Biochemist: The target is ThiS, a sulfur carrier protein from Spirosomataceae, or possibly one domain of it. The binder is an antibody Fv.

Target sequence: MTIFVNNQPVELTGKLTIPQLLRDQQVAHLKGLAIAINDFVITKSDWEQVVFQENDQVTIIRASQGG

Starting Fv: VH: QVQLVQSGAEVKKPGSSVKVSCKASGYTFSLAFYHWVRQAPGQGLEWIGYILPYFSDTEYNQNFKDKATITADESTNTAYMELSSLRSEDTAFYFCARLLTGESYWGQGTTVTVSS VL: DIQLTQSPSSLSASVGDRVTMSCKSSQSLPLGYLGKTLLAWYQQKPGKAPKLLIYWASNLQSGVPSRFSGSGSGTDFTLTISSLQPEDIATYYCHQSDDLPTFGGGTKLEIK

In silico complex, binder last:
């Protein structure tokens, strides 16, 4: 199954949660981080509940990018 | 199968502290949210906070920010909640829980009694 | 924070009665990613941990008797027991997780 994380394809070979995706994407910390799927913001309380669908557009947003 | 096993009952004096443990069964400990919930005698359920251990990410109910500290030890698959400056109103059952959509897993509860 | 207000605080009914109880949210609970509201109902018997009955406002948890049902959206949610059984004596809590999780104050159900 293929999803898109910040417009880059990611192949999923099994069930994956948002915390596992963030680990696999080498995210080091959650400060300033927000996640949307198909333009729906996913709150942390829902991060374990997401079941990714084929071609989901996942956006990882980091507020502290300006330095 | 997810299981949460909590430490035993505690009797404490006012002004002291207590640390309750919650040992999780499973190899995915660090990437899950572990919640703590209080239930005072004859009262309802009150959410205290959570931890996501891999990222050391915590959130607290505002009423508990100066009372509770939630930590985790990934090497033992154990979450902890420490209550400080204990007072008689802290006497309650304390649960750890996994609160998933369509599933919930709860520890057996730990009684903390604060009395002189 | 989102506050959940349950009513009535206690309720007494006979075996076989249709029972309803209410949960009102201080803010409208939105539809999430899959078009579902993160509103759940728990049953708790004395000395026991809570048991999940209903998730996504209306979805019945596996192994829960079909006499239990949930409904509602936005700010107003209802738990219904279509035919009360003796084993349904418990306190019932609604729970939301759209923001920081919160529980309602509970509805204590007794048999006449």

Where is the site?

Structural biologist: These structures and outcomes are computed rather than measured, so real binding may differ. With each chain numbered sequentially, VH covers a largely hydrophobic patch between target P19 and L30 and forms salt bridges with target K44 and E48. VL lies against target I37, I42, D46 and V50.

Biochemist: Which way does predicted binding move with L to I at position 52 and Y to S at position 54, both in VH?

Structural biologist: Sharply downward. In the parent, the best design so far, these CDR-H2 residues rest on target P19 and R23, respectively. The candidate cannot be placed reliably. Losing the ring against R23 may matter, but neither change is isolated.

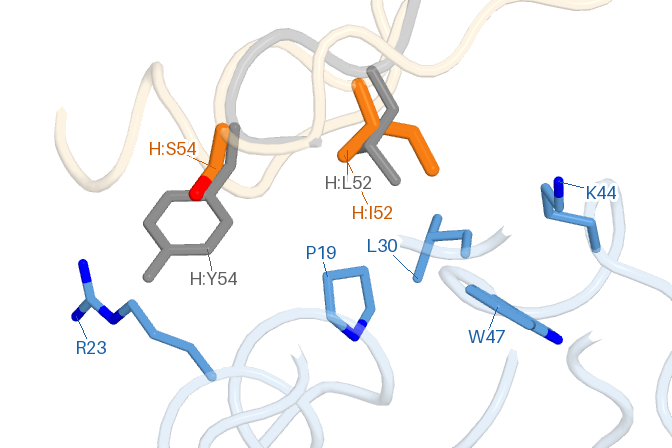
VH L to I at position 52 and Y to S at position 54, with old side chains gray, new ones orange, and target residues, including P19 and R23, blue. The close-ups each come from a single predicted structure, whose polar contacts are dashed; the text follows the consensus of the predictions, so the two can differ.

Biochemist: Is the candidate with F to M at VH position 55 predicted to be the better binder?

Structural biologist: No, predicted far worse. F55 in CDR-H2 nestles among target L22, V27, A28 and L30, while methionine yields no dependable pose. It is hydrophobic too, but its flexible chain probably cannot replace a flat ring.

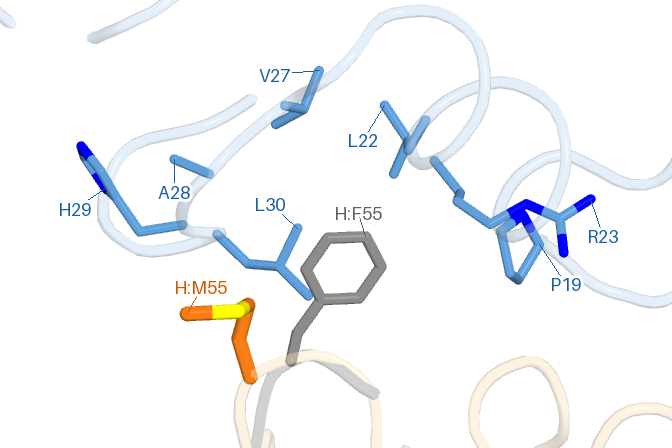
F to M at VH position 55, with target L22, V27, A28 and L30.

Biochemist: Is binding impaired by L to F at VH position 52 with Y to M at VL position 33?

Structural biologist: Yes, severely, in the prediction. VH position 52 still meets target P19. VL Y33 in CDR-L1 covers target I37, I42 and V50 and hydrogen-bonds to D56, whereas methionine lies against target F40, leaving I42 to VL L34. Hydrogen bonds from VH F33 to target E48 and from the VH T101 side chain to target Q49 also disappear. The missing tyrosine is a plausible cause, though either change could contribute.

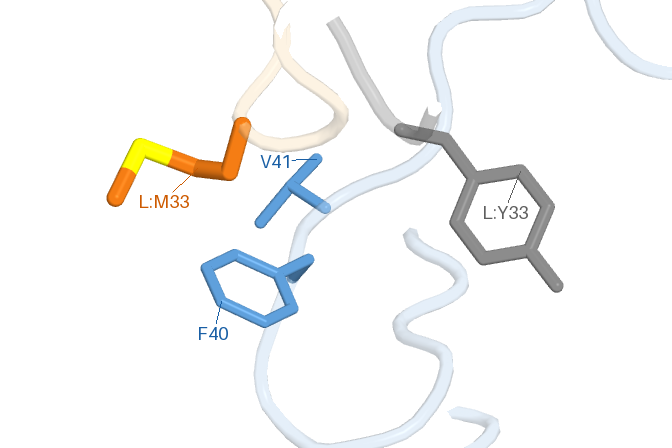
Y to M at VL position 33, with target F40 and V41 and the parent overlaid on the new pose.

Biochemist: I need a binder at least as good as the parent. Does G to S at VL position 32 clear that bar?

Structural biologist: No, it is predicted to fall far short. This CDR-L1 glycine has no stable contact, and serine only grazes target D46. Yet the binder shifts, and VL Y33 loses its bond to target D56, while VH F33 and T101 stop packing against target K44 and Q49. Perhaps the loop needs glycine's backbone freedom.

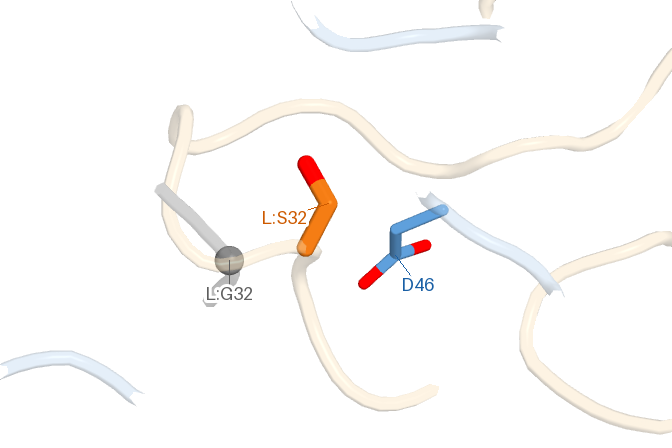
G to S at VL position 32, with target D46.

Biochemist: Is the interaction likely to be reinforced by E to G at VH position 103 with Q to E at VL position 61?

Structural biologist: Yes, it is predicted to be reinforced, and this candidate becomes the parent. Neither position, in CDR-H3 and CDR-L2 respectively, holds a lasting target contact before or after. Elsewhere, VH Y50 gains a hydrogen bond to target K44. The benefit looks indirect and cannot be assigned to either change.

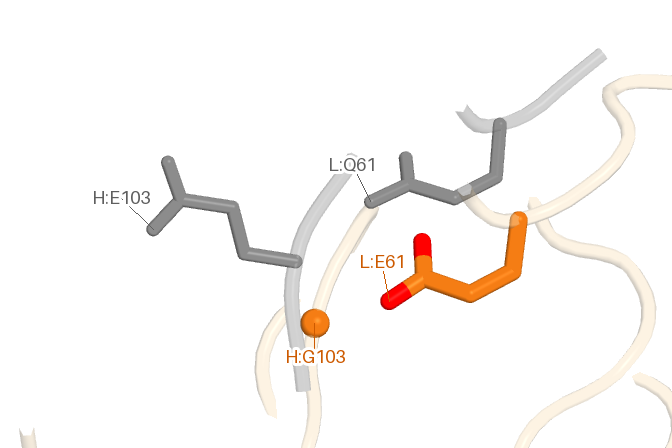
E to G at VH position 103 and Q to E at VL position 61, with no target residue near enough to draw.

Biochemist: Is G to R at VH position 102 expected to enhance or reduce affinity?

Structural biologist: It is expected to enhance it, and the change is carried forward. The CDR-H3 glycine makes no consistent contact, whereas arginine hydrogen-bonds with target Q49, involving the backbone of each residue. That probably anchors the loop, and no salt bridge appears despite the added charge.

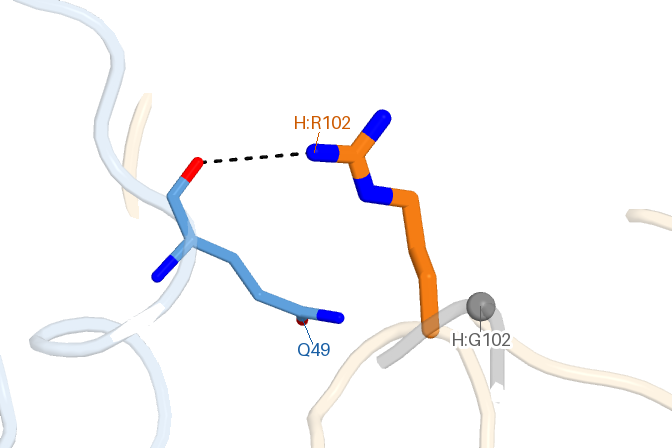
G to R at VH position 102, with target Q49.

Biochemist: Which way does modelled binding move with F to Y at VH position 55?

Structural biologist: Steeply downward. In the current parent, the ring sits among target L22, R23, V27 and L30. With tyrosine, no trustworthy pose emerges. The patch may offer the hydroxyl neither room nor a hydrogen-bonding partner. Taken with methionine, this suggests a close fit to phenylalanine.

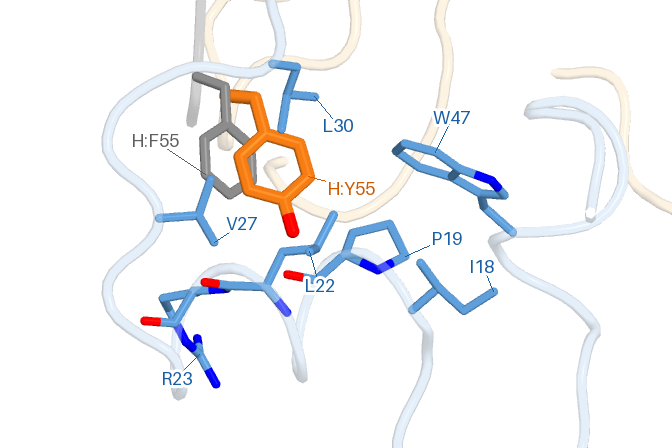
F to Y at VH position 55, overlaid on the parent's pose, with target L22, R23, V27 and L30.

Biochemist: Is a candidate with D to W at position 57 and R to H at position 98, both in VH, predicted to bind better?

Structural biologist: No, predicted much worse. D57 in CDR-H2 touches target L30 and pairs with K44, while R98 in CDR-H3 pairs with target E48. The candidate's placement is uncertain. Neutral tryptophan and shorter, mostly uncharged histidine presumably forfeit those salt bridges, though their separate costs are unknown.

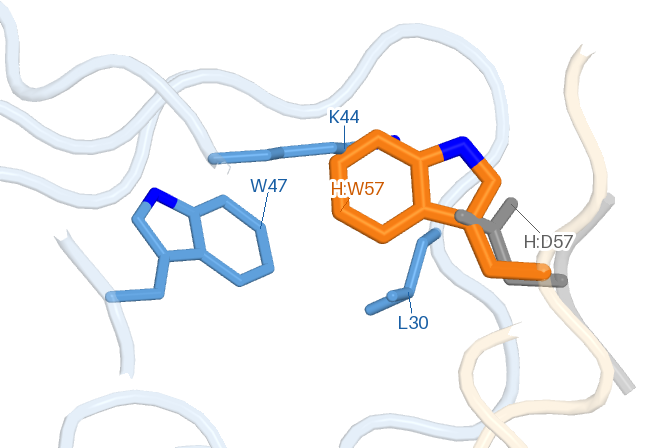
VH D to W at position 57 and R to H at position 98, overlaid on the parent's pose, with target L30, K44 and W47.

Biochemist: Is binding impaired by A to R at VH position 32 with L to M at VL position 31?

Structural biologist: No, predicted binding is preserved, and the parent stays. In CDR-H1, arginine leans on target E48, which alanine only brushes. In CDR-L1, methionine gives up leucine's faint contact with target F40, and VL Y33 loses a backbone hydrogen bond to target D46. Gains and losses may cancel.

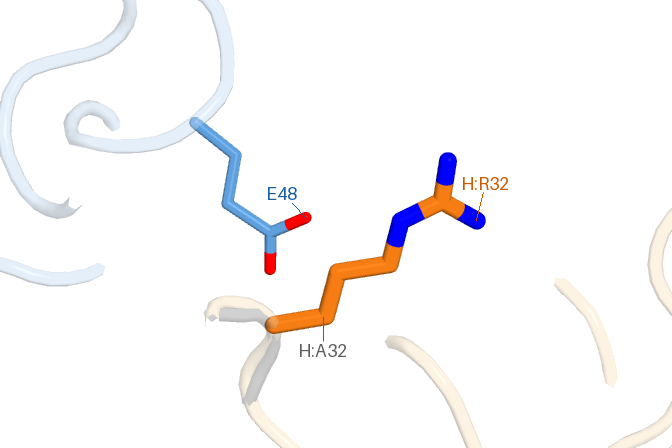
A to R at VH position 32, with target E48.

Biochemist: Does Y to F at VL position 33 give a binder at least as good as the parent?

Structural biologist: Yes, it is predicted to match it, though it is not adopted. Tyrosine now lies against target I37, I42, D46 and V50. Phenylalanine keeps the packing with D46 and V50 and the backbone bond to D46, so the hydroxyl seems dispensable in this parent.

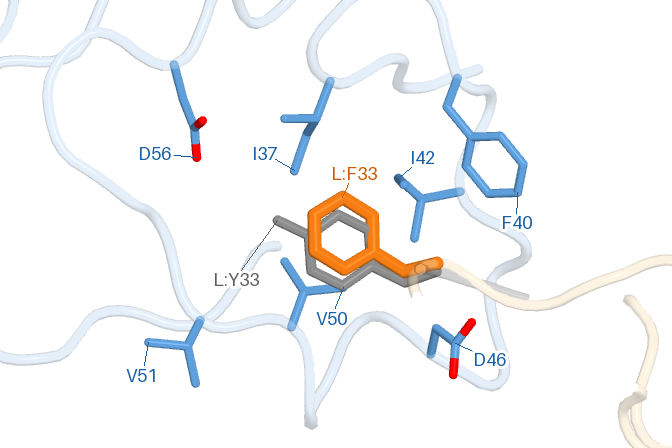
Y to F at VL position 33, with target I37, I42, D46 and V50.

Biochemist: Is the interaction likely to be reinforced by A to Y at VH position 32?

Structural biologist: No, it is predicted to be badly undermined. Tyrosine makes fuller contact with target E48 than alanine does, but VH T101 loses its backbone hydrogen bond to target Q49. The large, rigid ring may disturb CDR-H3 where flexible arginine can bend away.

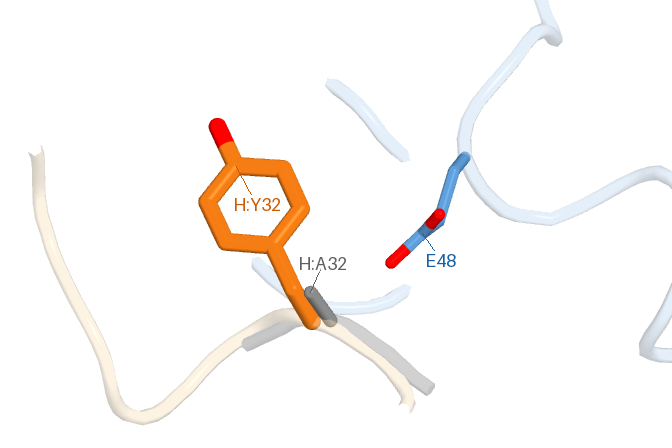
A to Y at VH position 32, with target E48.

Biochemist: Is D to Q at VH position 57 expected to enhance or reduce affinity?

Structural biologist: It is expected to reduce it greatly. Glutamine keeps neither the salt bridge with target K44 nor the contact with L30. The binder moves, and VH F33 loses its backbone bond to target E48. Since this change comes alone, it suggests that the negative charge helps position the binder.

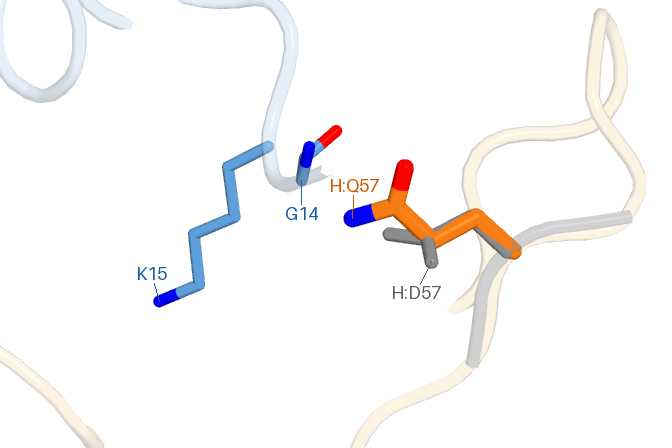
D to Q at VH position 57, with target G14 and K15 and the parent overlaid on the new pose.

Biochemist: Which way does predicted binding move with T to I at VH position 101?

Structural biologist: It stays flat, so threonine remains. This CDR-H3 residue hydrogen-bonds to target D46 and the backbone of S45. Isoleucine packs against those residues instead and keeps the backbone bond to target Q49. Packing by a similarly branched side chain apparently compensates for the lost hydroxyl.

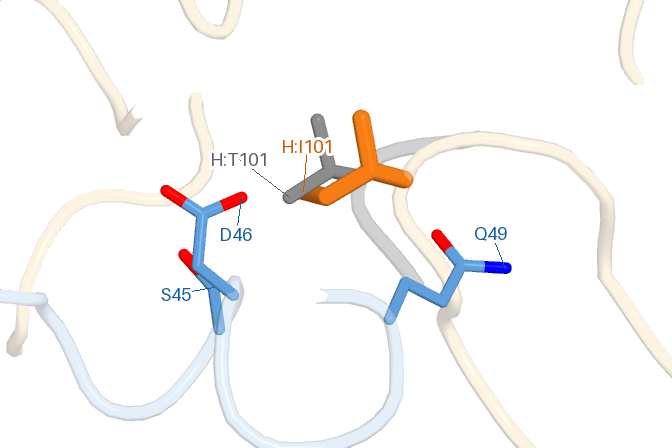
T to I at VH position 101, with target S45, D46 and Q49.

Biochemist: Is the candidate with L to F at VL position 38 predicted to be the better binder?

Structural biologist: No, predicted comparable, and it is set aside. The CDR-L1 leucine skims target T43, S45 and D46. Larger phenylalanine sits more firmly on T43 and D46, but VL Y33 loses its backbone bond to target D46, possibly offsetting the gain.

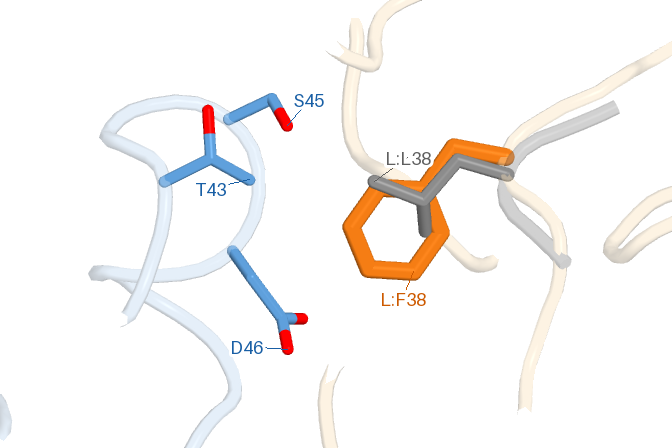
L to F at VL position 38, with target T43, S45 and D46.

Biochemist: Is binding impaired by A to H at VH position 32?

Structural biologist: No, computed binding is preserved, and the parent stands. Histidine replaces alanine's glancing contact with packing and a hydrogen bond to target E48. Its ring may fit because it is smaller than tyrosine's, but the contacts do not explain why it brings no gain.

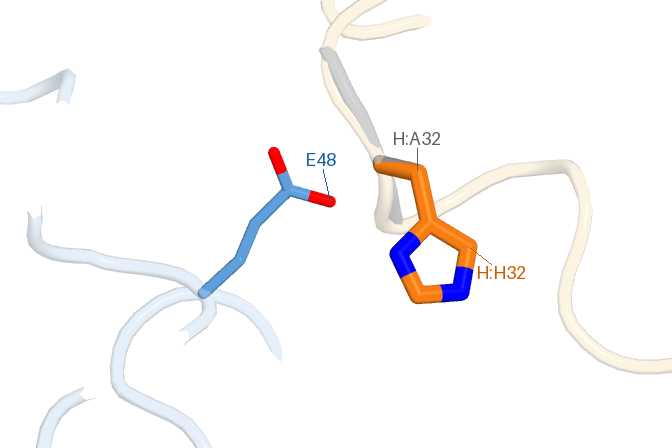
A to H at VH position 32, with target E48.

Biochemist: With the parent as the bar, does Y to D at VL position 33 clear it?

Structural biologist: No, predicted binding falls far short. Tyrosine covers target I37, I42, D46 and V50, whereas aspartate leaves the complex without a convincing arrangement. A short, charged side chain probably suits neither those hydrophobic residues nor the acidic D46.

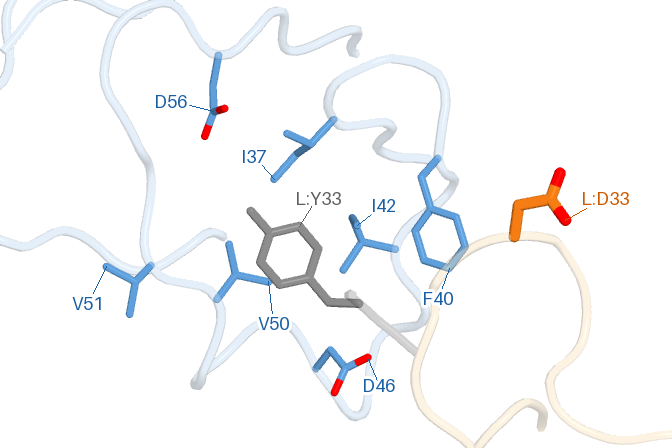
Y to D at VL position 33, overlaid on the parent's pose, with target I37, I42, D46 and V50.

Biochemist: Which design is best overall?

Structural biologist: The one combining E to G at VH position 103, Q to E at VL position 61 and G to R at VH position 102. It is predicted to bind far better than the start, with a confidently modelled interface.

Final Fv: VH: QVQLVQSGAEVKKPGSSVKVSCKASGYTFSLAFYHWVRQAPGQGLEWIGYILPYFSDTEYNQNFKDKATITADESTNTAYMELSSLRSEDTAFYFCARLLTRGSYWGQGTTVTVSS VL: DIQLTQSPSSLSASVGDRVTMSCKSSQSLPLGYLGKTLLAWYQQKPGKAPKLLIYWASNLESGVPSRFSGSGSGTDFTLTISSLQPEDIATYYCHQSDDLPTFGGGTKLEIK

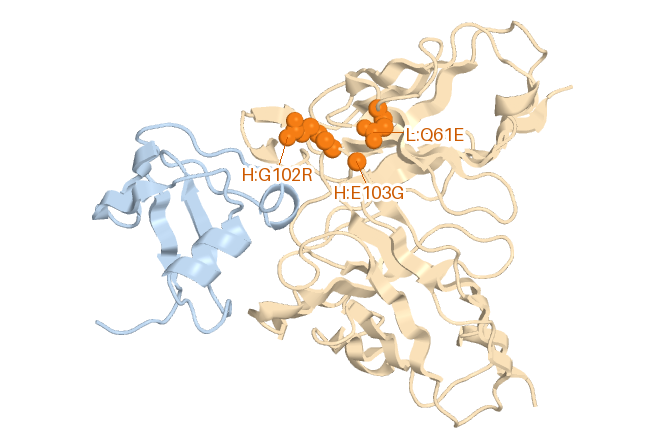
The whole final complex, with the target pale blue, the binder pale orange and the changed side chains as orange spheres.

Biochemist: What does this target want from a binder?

Structural biologist: The predictions favor phenylalanine at VH position 55 against target L22, V27 and L30, with VH L31 and Y54 beside target R23. They favor complementary charges, VH D57 opposite target K44 and VH R98 opposite target E48, although R98 is never changed alone. VH F33 covers target K44, W47 and E48, while VH Y50 and R102 supply hydrogen bonds to target K44 and Q49. VL position 33 does best with an aromatic ring, either tyrosine or phenylalanine.

They disfavor methionine or tyrosine at VH position 55, a neutral replacement for VH D57, tyrosine at VH position 32, serine for VL G32 and aspartate for VL Y33. Extra packing from histidine at VH position 32, isoleucine at VH position 101 or phenylalanine at VL position 38 is tolerated but brings no predicted gain.